Engineer: Which part of the target does this binder cover?

Analyst: Mostly one long helix near the target's C-terminal end. One side of it is oily, and it grows rich in arginine further along. Nearby loops and strands add aromatic residues, a proline and another arginine. The target is a polyketide cyclase / dehydrase and lipid transport protein from Wenxinia, and the sequence may be one domain of it. Every structure and binding verdict we discuss is a computer prediction; nothing has been measured.

Engineer: These are the two chains we start from.

Target sequence: MRVRLVRDFAVSPDRLWQSATDLGHLRRVCAGLVTFDDCVPREGRIAEGDRFDTVVRLFGRFPPQRYRMEVAELDDAGMRFRSEESGAGVRRWTHRLEVRPHPNGARMEETIDIDAGPATPLLALWARILYTIRGRRRARILAQGTA

Starting binder sequence: MTEEEKDEKYEKIAEEFFTAVEELAEFNRTNSDPDSTPEFRELMGKAIEIFEKHFDILEELFDPDELKELLEELKSAA

A model of the two together, with the target as the first chain:
């Protein structure tokens, strides 16, 4: 099942792309929702071929779960990446992100292809909610003008 | 509603929804063929009830045709 999200940001495409690939911003948009262990760096940018075998904790109170993330493709010139993810009851989670110029700023488009067997529609609903929250938080981070 | 109040509401709904889904995740981890059981269907039903409880707020996060398709798939799995 595929989830598609589109959000416009009042910042340059380059600033949005830097945010989208920044591991510090990843932790900030996920704060209180998804916690990563130290296998995911707290600072720096993702690069093509990066692999994180991490432990995630949802909402800070659910059991820790093993989770794997791989940056399968990253195109800085095209401002797009694809990650392949699995674990925590998810068989496949393919996340694609693209940044494009858009009037008065930039547009981020994300697609998430999900396979969790018969639970797939629930995970798709969850993904829509989670990524909406992350997008709203990213907008606030960028409006503050801080990295 | 302020943007901050809206964010807090989405986060609370997300946590409530995931609390319902976590039982499903635990069931899936402990069973070799979970999706054919009455227990799995009951857990799916509980999660759907949480979504329906907050439908008026959550529907604005979806395109109407996407939401309709998603709800049909959820109901067929429950």
């Amino acid at each position: 099942m595929r989830v598609r999200l589109v959000r416009d940001f009042a910042v340059s495409p380059d600033r949005l792309w830097q945010s989208a690939t920044d591991l510090g911003h990843l932790r900030r948009v996920c704060a209180g929702l998804v916690t990563f262990d130290d296998c995911v760096p707290r600072e720096g940018r993702i690069a093509e071929g990066d692999r994180f075998d991490t432990v995630v904790r949802l909402f800070g109170r659910f059991p820790p779960q093993r989770y794997r993330m791989e940056v399968a493709e990253l195109d800085d010139a095209g401002m797009r990446f694809r990650s392949e993810e699995s674990g925590a009851g998810v068989r496949r989670w393919t996340h694609r992100l693209e940044v494009r110029p858009h009037p008065n700023g930039a547009r981020m488009e994300e697609t998430i292809d999900i396979d969790a067997g018969p639970a797939t529609p629930l995970l798709a609903l969850w993904a829509r909610i989670l990524y909406t929250i992350r997008g709203r938080r990213r907008a606030r981070i960028l409006a503050q003008g801080t990295a | 509603m302020t943007e901050e109040e809206k964010d807090e509401k989405y986060e609370k709904i997300a946590e409530e929804f995931f609390t319902a889904v976590e039982e499903l995740a635990e069931f899936n981890r402990t069973n070799s063929d979970p999706d054919s059981t009455p227990e799995f269907r009951e857990l799916m039903g509980k999660a759907i009830e949480i979504f329906e409880k907050h439908f008026d707020i959550l529907e604005e996060l979806f395109d109407p045709d996407e939401l309709k398709e998603l709800l049909e798939e959820l109901k067929s799995a429950a």

Analyst: The binder is a minibinder of three helices. In helix 1, acids E3, D7, E11 and E15 pair with target arginines R136, R140, R137 and R61, while F17 and F18 sit among target residues such as L58, F59, L122 and W126. Helix 2 brings F40, A47 and F51 to P118, A119, L122 and L125. Helix 3 covers M1 and P121 and pairs E66 with R128.

Engineer: Take L to F at position 24 with F to A at position 40. L24, in helix 1, touches target L122; F40, in helix 2, covers P118 and A119. What's the effect on binding to the target?

Analyst: Negative, by prediction, so the starting design remains the incumbent. F24 moves off L122 to A119, and A40 has no lasting target contact. The likely reason is lost oily cover over P118, though the two swaps can't be separated.

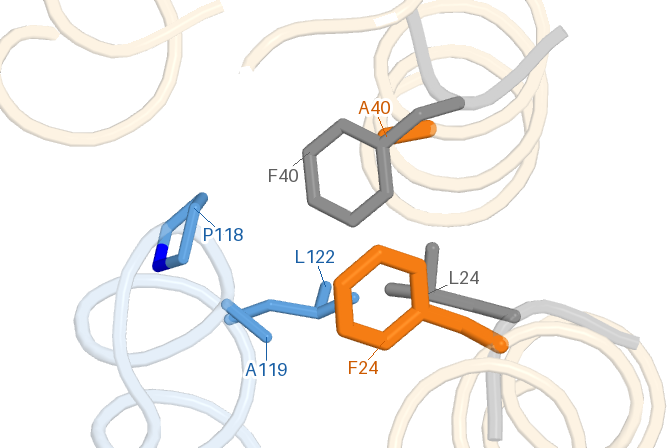
L to F at position 24 and F to A at position 40, with target residues P118, A119 and L122; old side chains are gray, new ones orange and target residues blue. Here and below, any dashes link polar atoms that lie close in one sampled model; the discussion ignores those that don't recur across predictions.

Engineer: Suppose D to W at position 7 and F to I at position 18 were introduced, both in helix 1. D7 forms salt bridges with R136 and R140, and F18 nestles among L58, F59, F62 and W126 of the target. What would happen to binding?

Analyst: It would probably weaken greatly, so the incumbent stands. The model can't place this variant reliably, so its new contacts can't be read. One inference is that tryptophan can't replace aspartate's negative charge beside two arginines; the loss of an aromatic ring at 18 may matter too.

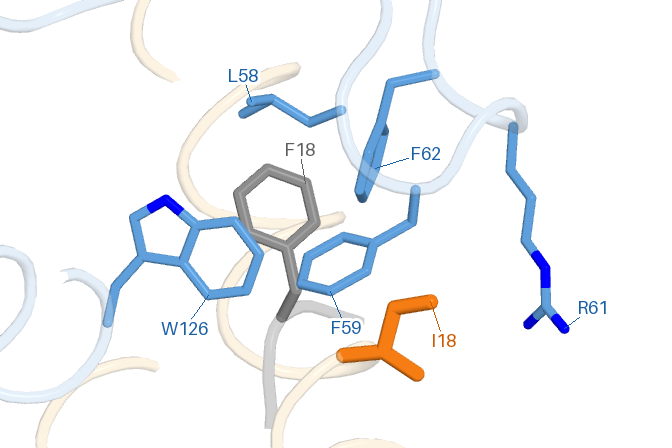
F to I at position 18, with target residues L58, F59, R61, F62 and W126.

Engineer: Now a lone swap, F to Q at position 51 in helix 2, where F51 rests against target L125. Might this variant be expected to bind the target more poorly?

Analyst: Yes, poorer binding is expected, and the incumbent stays. Q51 keeps no steady contact, and nearby L70 also loses L125. A polar side chain is probably a poor partner for leucine, and here the loss belongs to one swap.

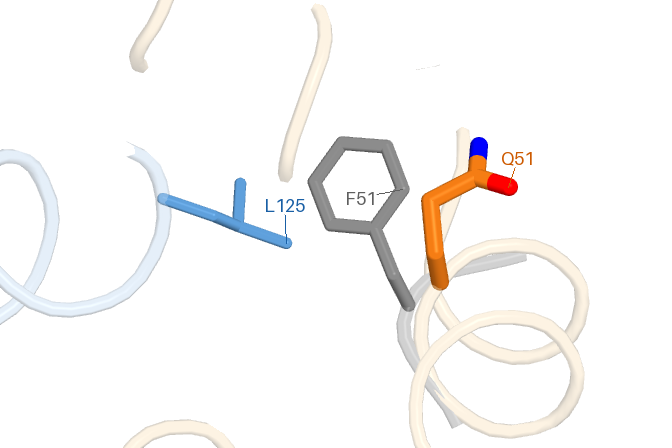
F to Q at position 51, with target residue L125.

Engineer: Next, K to Y at position 6 with E to D at position 73. K6, in helix 1, lies along R136 despite their like charges; E73, in helix 3, touches M1 and P121. Does the pair bring about stronger binding than the incumbent's?

Analyst: No, binding is predicted to weaken greatly, so neither swap is kept. Y6 still lies on R136, and D73 still reaches M1 and P121. Elsewhere, L61 loses I129 and L70 loses P121. Those losses fit the direction, but the contacts don't explain the size of the drop.

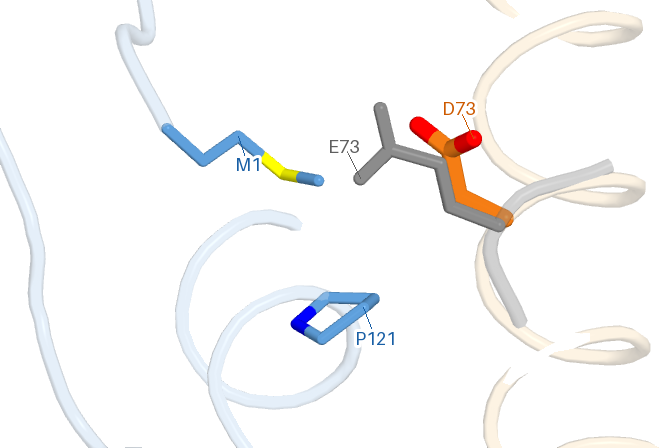
E to D at position 73, with target residues M1 and P121.

Engineer: What about A to D at position 47 with E to G at position 73? A47, in helix 2, sits on target L122, and E73 is still on M1 and P121. The effect?

Analyst: Negative, again as a prediction, and the incumbent is unchanged. D47 stays against L122, while G73 touches nothing steadily. L70 loses P121, and R29 loses its hydrogen bond to Q65. A charge pressed against leucine is a plausible cost, as is glycine's missing side chain.

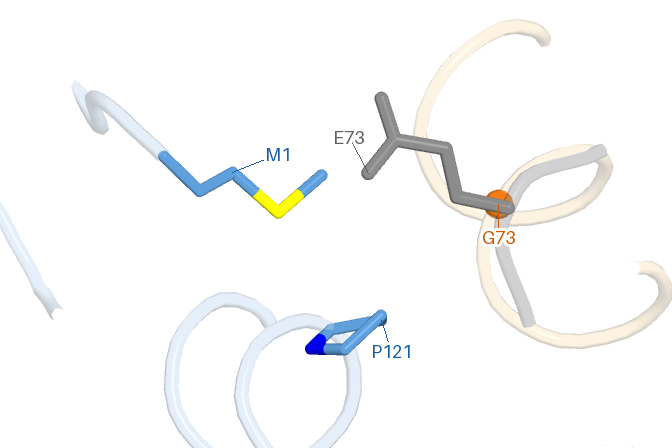
E to G at position 73, with target residues M1 and P121.

Engineer: Suppose L to V at position 24 and L to Y at position 70 were introduced. L24 touches L122; L70, in helix 3, touches M1, P121 and L125. What would happen to binding?

Analyst: It would likely improve, and by a large margin. Both swaps carry forward in a new incumbent. V24 keeps L122. Y70 gives up P121 but holds M1 and L125 and adds A124 and R128, while the backbone of L61 gains a hydrogen bond to R128. Tyrosine's larger ring probably helps by covering both oily residues and an arginine, though V24 may share the credit.

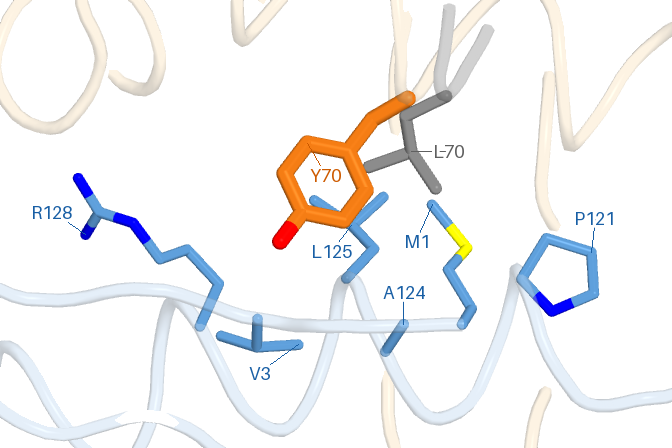
L to Y at position 70, with target residues M1, V3, P121, A124, L125 and R128.

Engineer: On that design, try A to H at position 14 and V to I at position 21, both in helix 1. A14 touches F59, and its backbone hydrogen-bonds to W126; V21 touches L122, L123 and W126. Might this variant be expected to bind more poorly?

Analyst: Yes, poorer binding is expected, so the incumbent holds. H14 reaches more of the target, including L33, I129, L130 and I133, and hydrogen-bonds to W126. I21 keeps V21's contacts. Yet E11 loses L33, and Y70 loses R128. Perhaps histidine is too bulky where alanine fitted; extra contacts alone don't guarantee a better prediction.

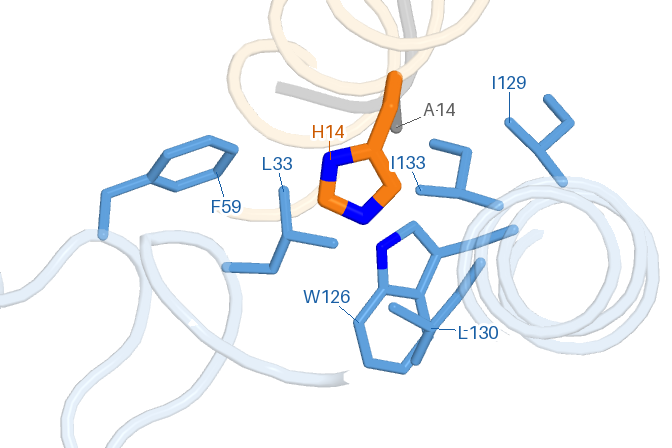
A to H at position 14, with target residues L33, F59, W126, I129, L130 and I133.

Engineer: Keep V to I at position 21, but pair it with E to F at position 15. E15, in helix 1, touches F59 and forms a salt bridge with R61. Does this bring about stronger binding than the incumbent's?

Analyst: No, predicted binding roughly matches the incumbent's, which stays in place. F15 loses the salt bridge but keeps F59 and R61 and adds target F62; I21 again touches what V21 did. Aromatic contact may be making up for the lost charge pairing.

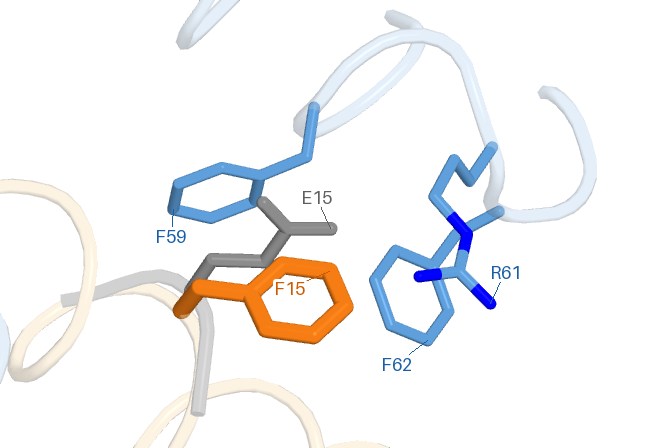
E to F at position 15, with target residues F59, R61 and F62.

Engineer: Now E to Q at position 3 and F to Y at position 62. E3, at the start of helix 1, has a salt bridge and a backbone hydrogen bond to R136. The binder's F62, in the loop before helix 3, touches L125, R128 and I129. The effect?

Analyst: Negative, and the predicted drop is large; the incumbent stays. The modelled placement is too uncertain to read new contacts. Glutamine has no charge to offer R136, which is a likely cost, but the tyrosine could equally be involved.

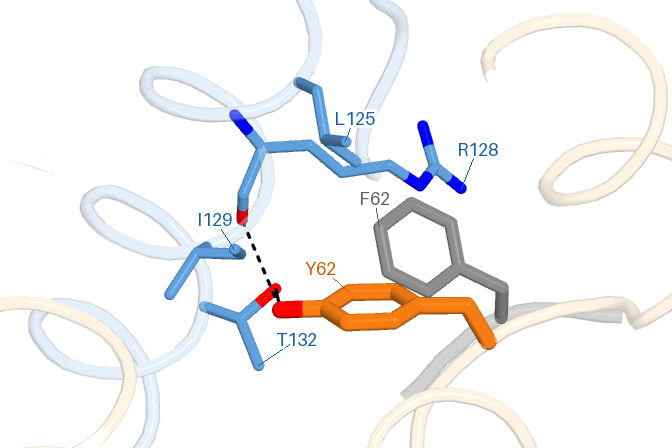
F to Y at binder position 62, with target residues L125, R128, I129 and T132.

Engineer: Suppose Y to E at position 10 and V to F at position 24 were introduced, both in helix 1. Y10 covers I133 and R136, and V24 touches L122. What would happen to binding?

Analyst: It would probably weaken, and greatly, so neither is kept. E10 still touches I133 and gains a salt bridge with R136. F24 leaves L122 for G89 and A119. The A14 backbone loses its hydrogen bond to W126, F18 loses W126, and A47 loses L122. Phenylalanine may simply be too large at 24, since it left L122 in the earlier variant as well.

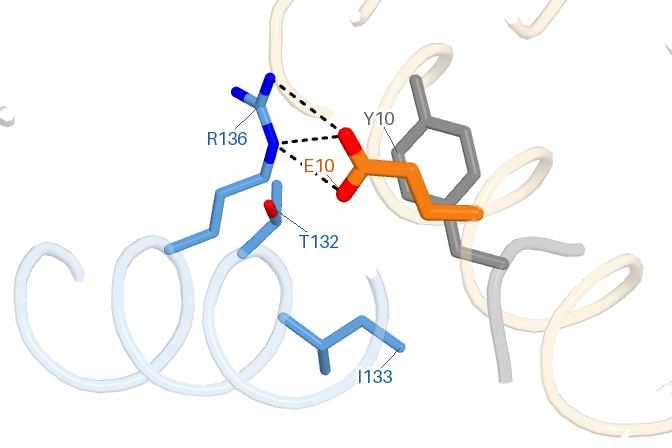
Y to E at position 10, with target residues T132, I133 and R136.

Engineer: Next, E to D at position 11 with F to Y at position 40. E11, in helix 1, touches L33 and I133 and has a salt bridge with R137; F40 touches P118. Might this variant be expected to bind more poorly?

Analyst: Yes, much poorer binding is expected, and the incumbent stands. D11 keeps the salt bridge but loses L33 and I133, probably because its side chain is shorter. Y40 stays on P118 and gains a hydrogen bond to its backbone. E22 loses its hydrogen bond to Q65, and Y70 loses R128.

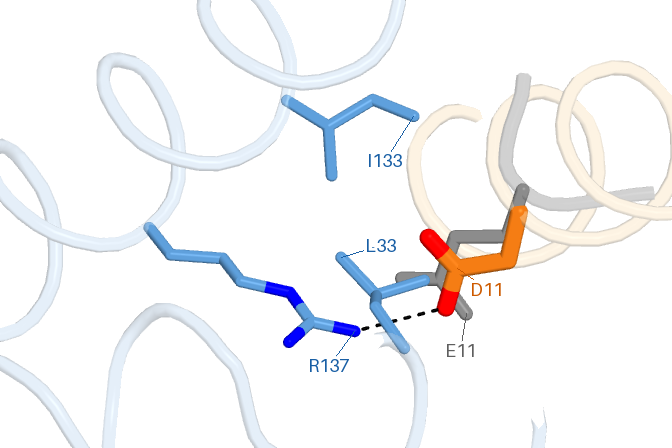
E to D at position 11, with target residues L33, I133 and R137.

Engineer: Then a single swap, A to V at position 77, near the end of helix 3. A77 only grazes P118 and P121. Does it bring about stronger binding than the incumbent's?

Analyst: Yes, stronger binding is predicted, and V77 carries forward. It now sits firmly on P121, and L61 gains I129. The likely reason is that valine offers more oily surface to the proline, and with no other swap present, the gain is its own.

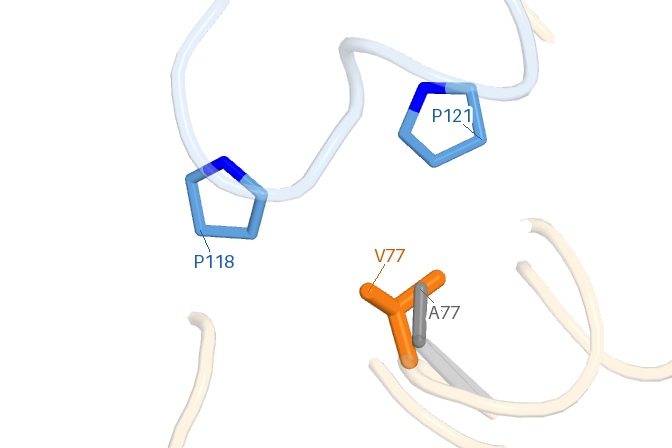
A to V at position 77, with target residues P118 and P121.

Engineer: On the V77 design, take V to I at position 24 and F to L at position 51. V24 makes only marginal contact with A119 and L122, while F51 rests on L125. The effect?

Analyst: Negative, with a large predicted loss, so the incumbent stays. I24 remains marginal, L51 still touches L125, and F17 gains L122, but V77 loses P121. Losing the aromatic ring at 51 may contribute, yet these contacts don't account for so large a drop.

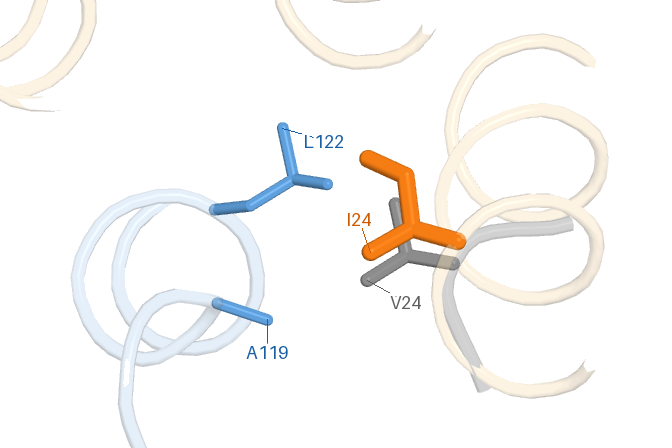
V to I at position 24, with target residues A119 and L122.

Engineer: Suppose F to W at position 18 and A to V at position 47 were introduced. F18 sits among L58, F59, F62 and W126 of the target, and A47 on L122. What would happen to binding?

Analyst: It would probably weaken greatly, and neither swap is kept. W18 keeps those neighbors and adds L123; V47 stays on L122. Meanwhile the A14 backbone loses its hydrogen bond to W126, and L61 loses I129. Both new side chains are larger, so crowding is a reasonable guess.

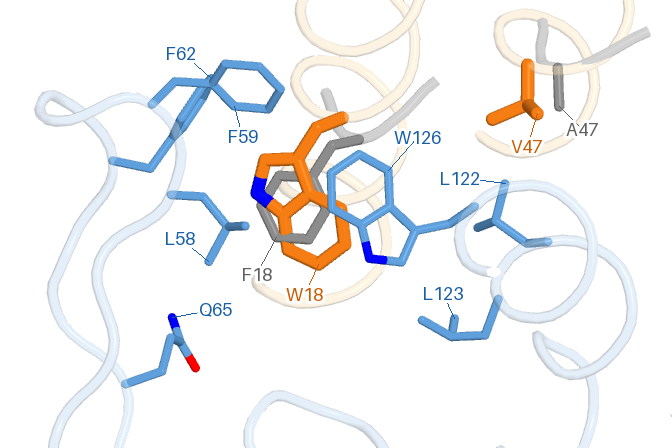
F to W at position 18 and A to V at position 47, with target residues L58, F59, F62, Q65, L122, L123 and W126.

Engineer: Now E to F at position 22 with F to M at position 62. E22, in helix 1, touches target F62 and hydrogen-bonds to Q65. The binder's own F62 touches L125, R128 and I129. Might this variant be expected to bind more poorly?

Analyst: No; it is predicted to bind better, and both swaps join the incumbent. F22 gives up Q65 but covers target F62 and P63. M62 keeps only R128, against which E66 now also rests. An aromatic ring probably suits target F62 and P63 better than a charged side chain does, though the pair shares the credit.

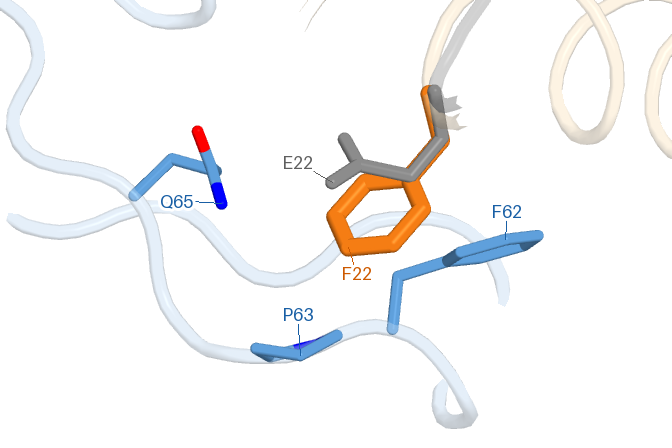
E to F at position 22, with target residues F62, P63 and Q65.

Engineer: On that design, try Y to V at position 10 and A to I at position 14. Y10 covers I133 and R136; A14 touches F59, with its backbone hydrogen-bonded to W126. Does this bring about stronger binding than the incumbent's?

Analyst: No, binding is predicted to weaken greatly, and the incumbent is unchanged. V10 loses R136. I14 reaches L33, F59 and I133, but the backbone bond to W126 is gone, E11 loses L33 and I133, and E15 loses F59. The larger isoleucine may be displacing its neighbors.

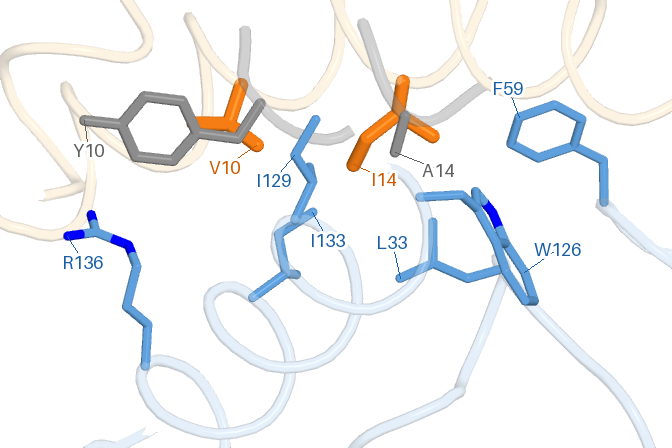
Y to V at position 10 and A to I at position 14, with target residues L33, F59, W126, I129, I133 and R136.

Engineer: Which design finishes best?

Analyst: The one carrying V24, Y70, V77, F22 and M62. It is predicted to bind far better than the starting design, with a confidently modelled interface.

Final binder sequence: MTEEEKDEKYEKIAEEFFTAVFEVAEFNRTNSDPDSTPEFRELMGKAIEIFEKHFDILEELMDPDELKEYLEELKSVA

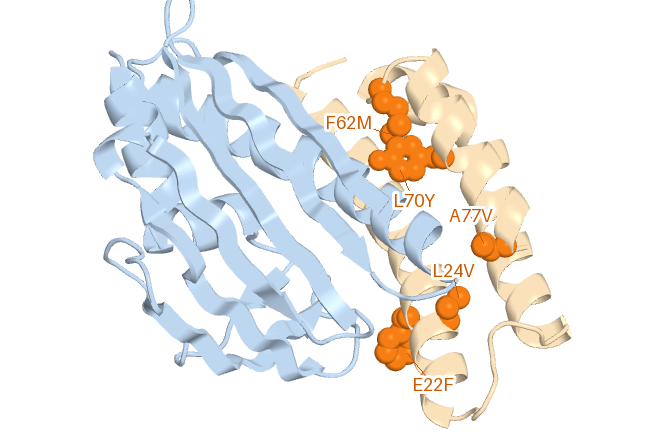
The whole final complex, with the target in pale blue, the binder in pale orange, and the side chains that differ from the start as orange spheres.

Engineer: So what does this target want from a binder?

Analyst: The predictions favor acids facing its arginines: E3 and D7 toward R136 and R140, E11 toward R137, and E66 toward R128. Replacing 3 or 7 with an uncharged residue, or shortening 11, appeared only in losing pairs, so the support is suggestive. E15 looks more replaceable, since phenylalanine there came out level.

Along the oily side of the helix, they favor aromatics at 18, 40 and 51, with the clearest evidence at 51, where glutamine alone cost binding. Tyrosine at 10 is also favored, as it spans I133 and R136, and both replacements fell in losing pairs. Positions 14 and 47 seem to want small alanine; every replacement tried there came in a losing pair. At 24, valine is the safest choice, while phenylalanine and isoleucine appeared only in losing pairs.

At the edges, valine at 77 is the best-supported gain, resting on P121. Tyrosine at 70, across M1, A124, L125 and R128, and phenylalanine at 22, against target F62 and P63, each came with a partner swap, so their own shares are unknown.

What to avoid, on these predictions, is polar or charged residues against L122 and L125, bulk where alanine fits, and judging a swap by how many neighbors it gains.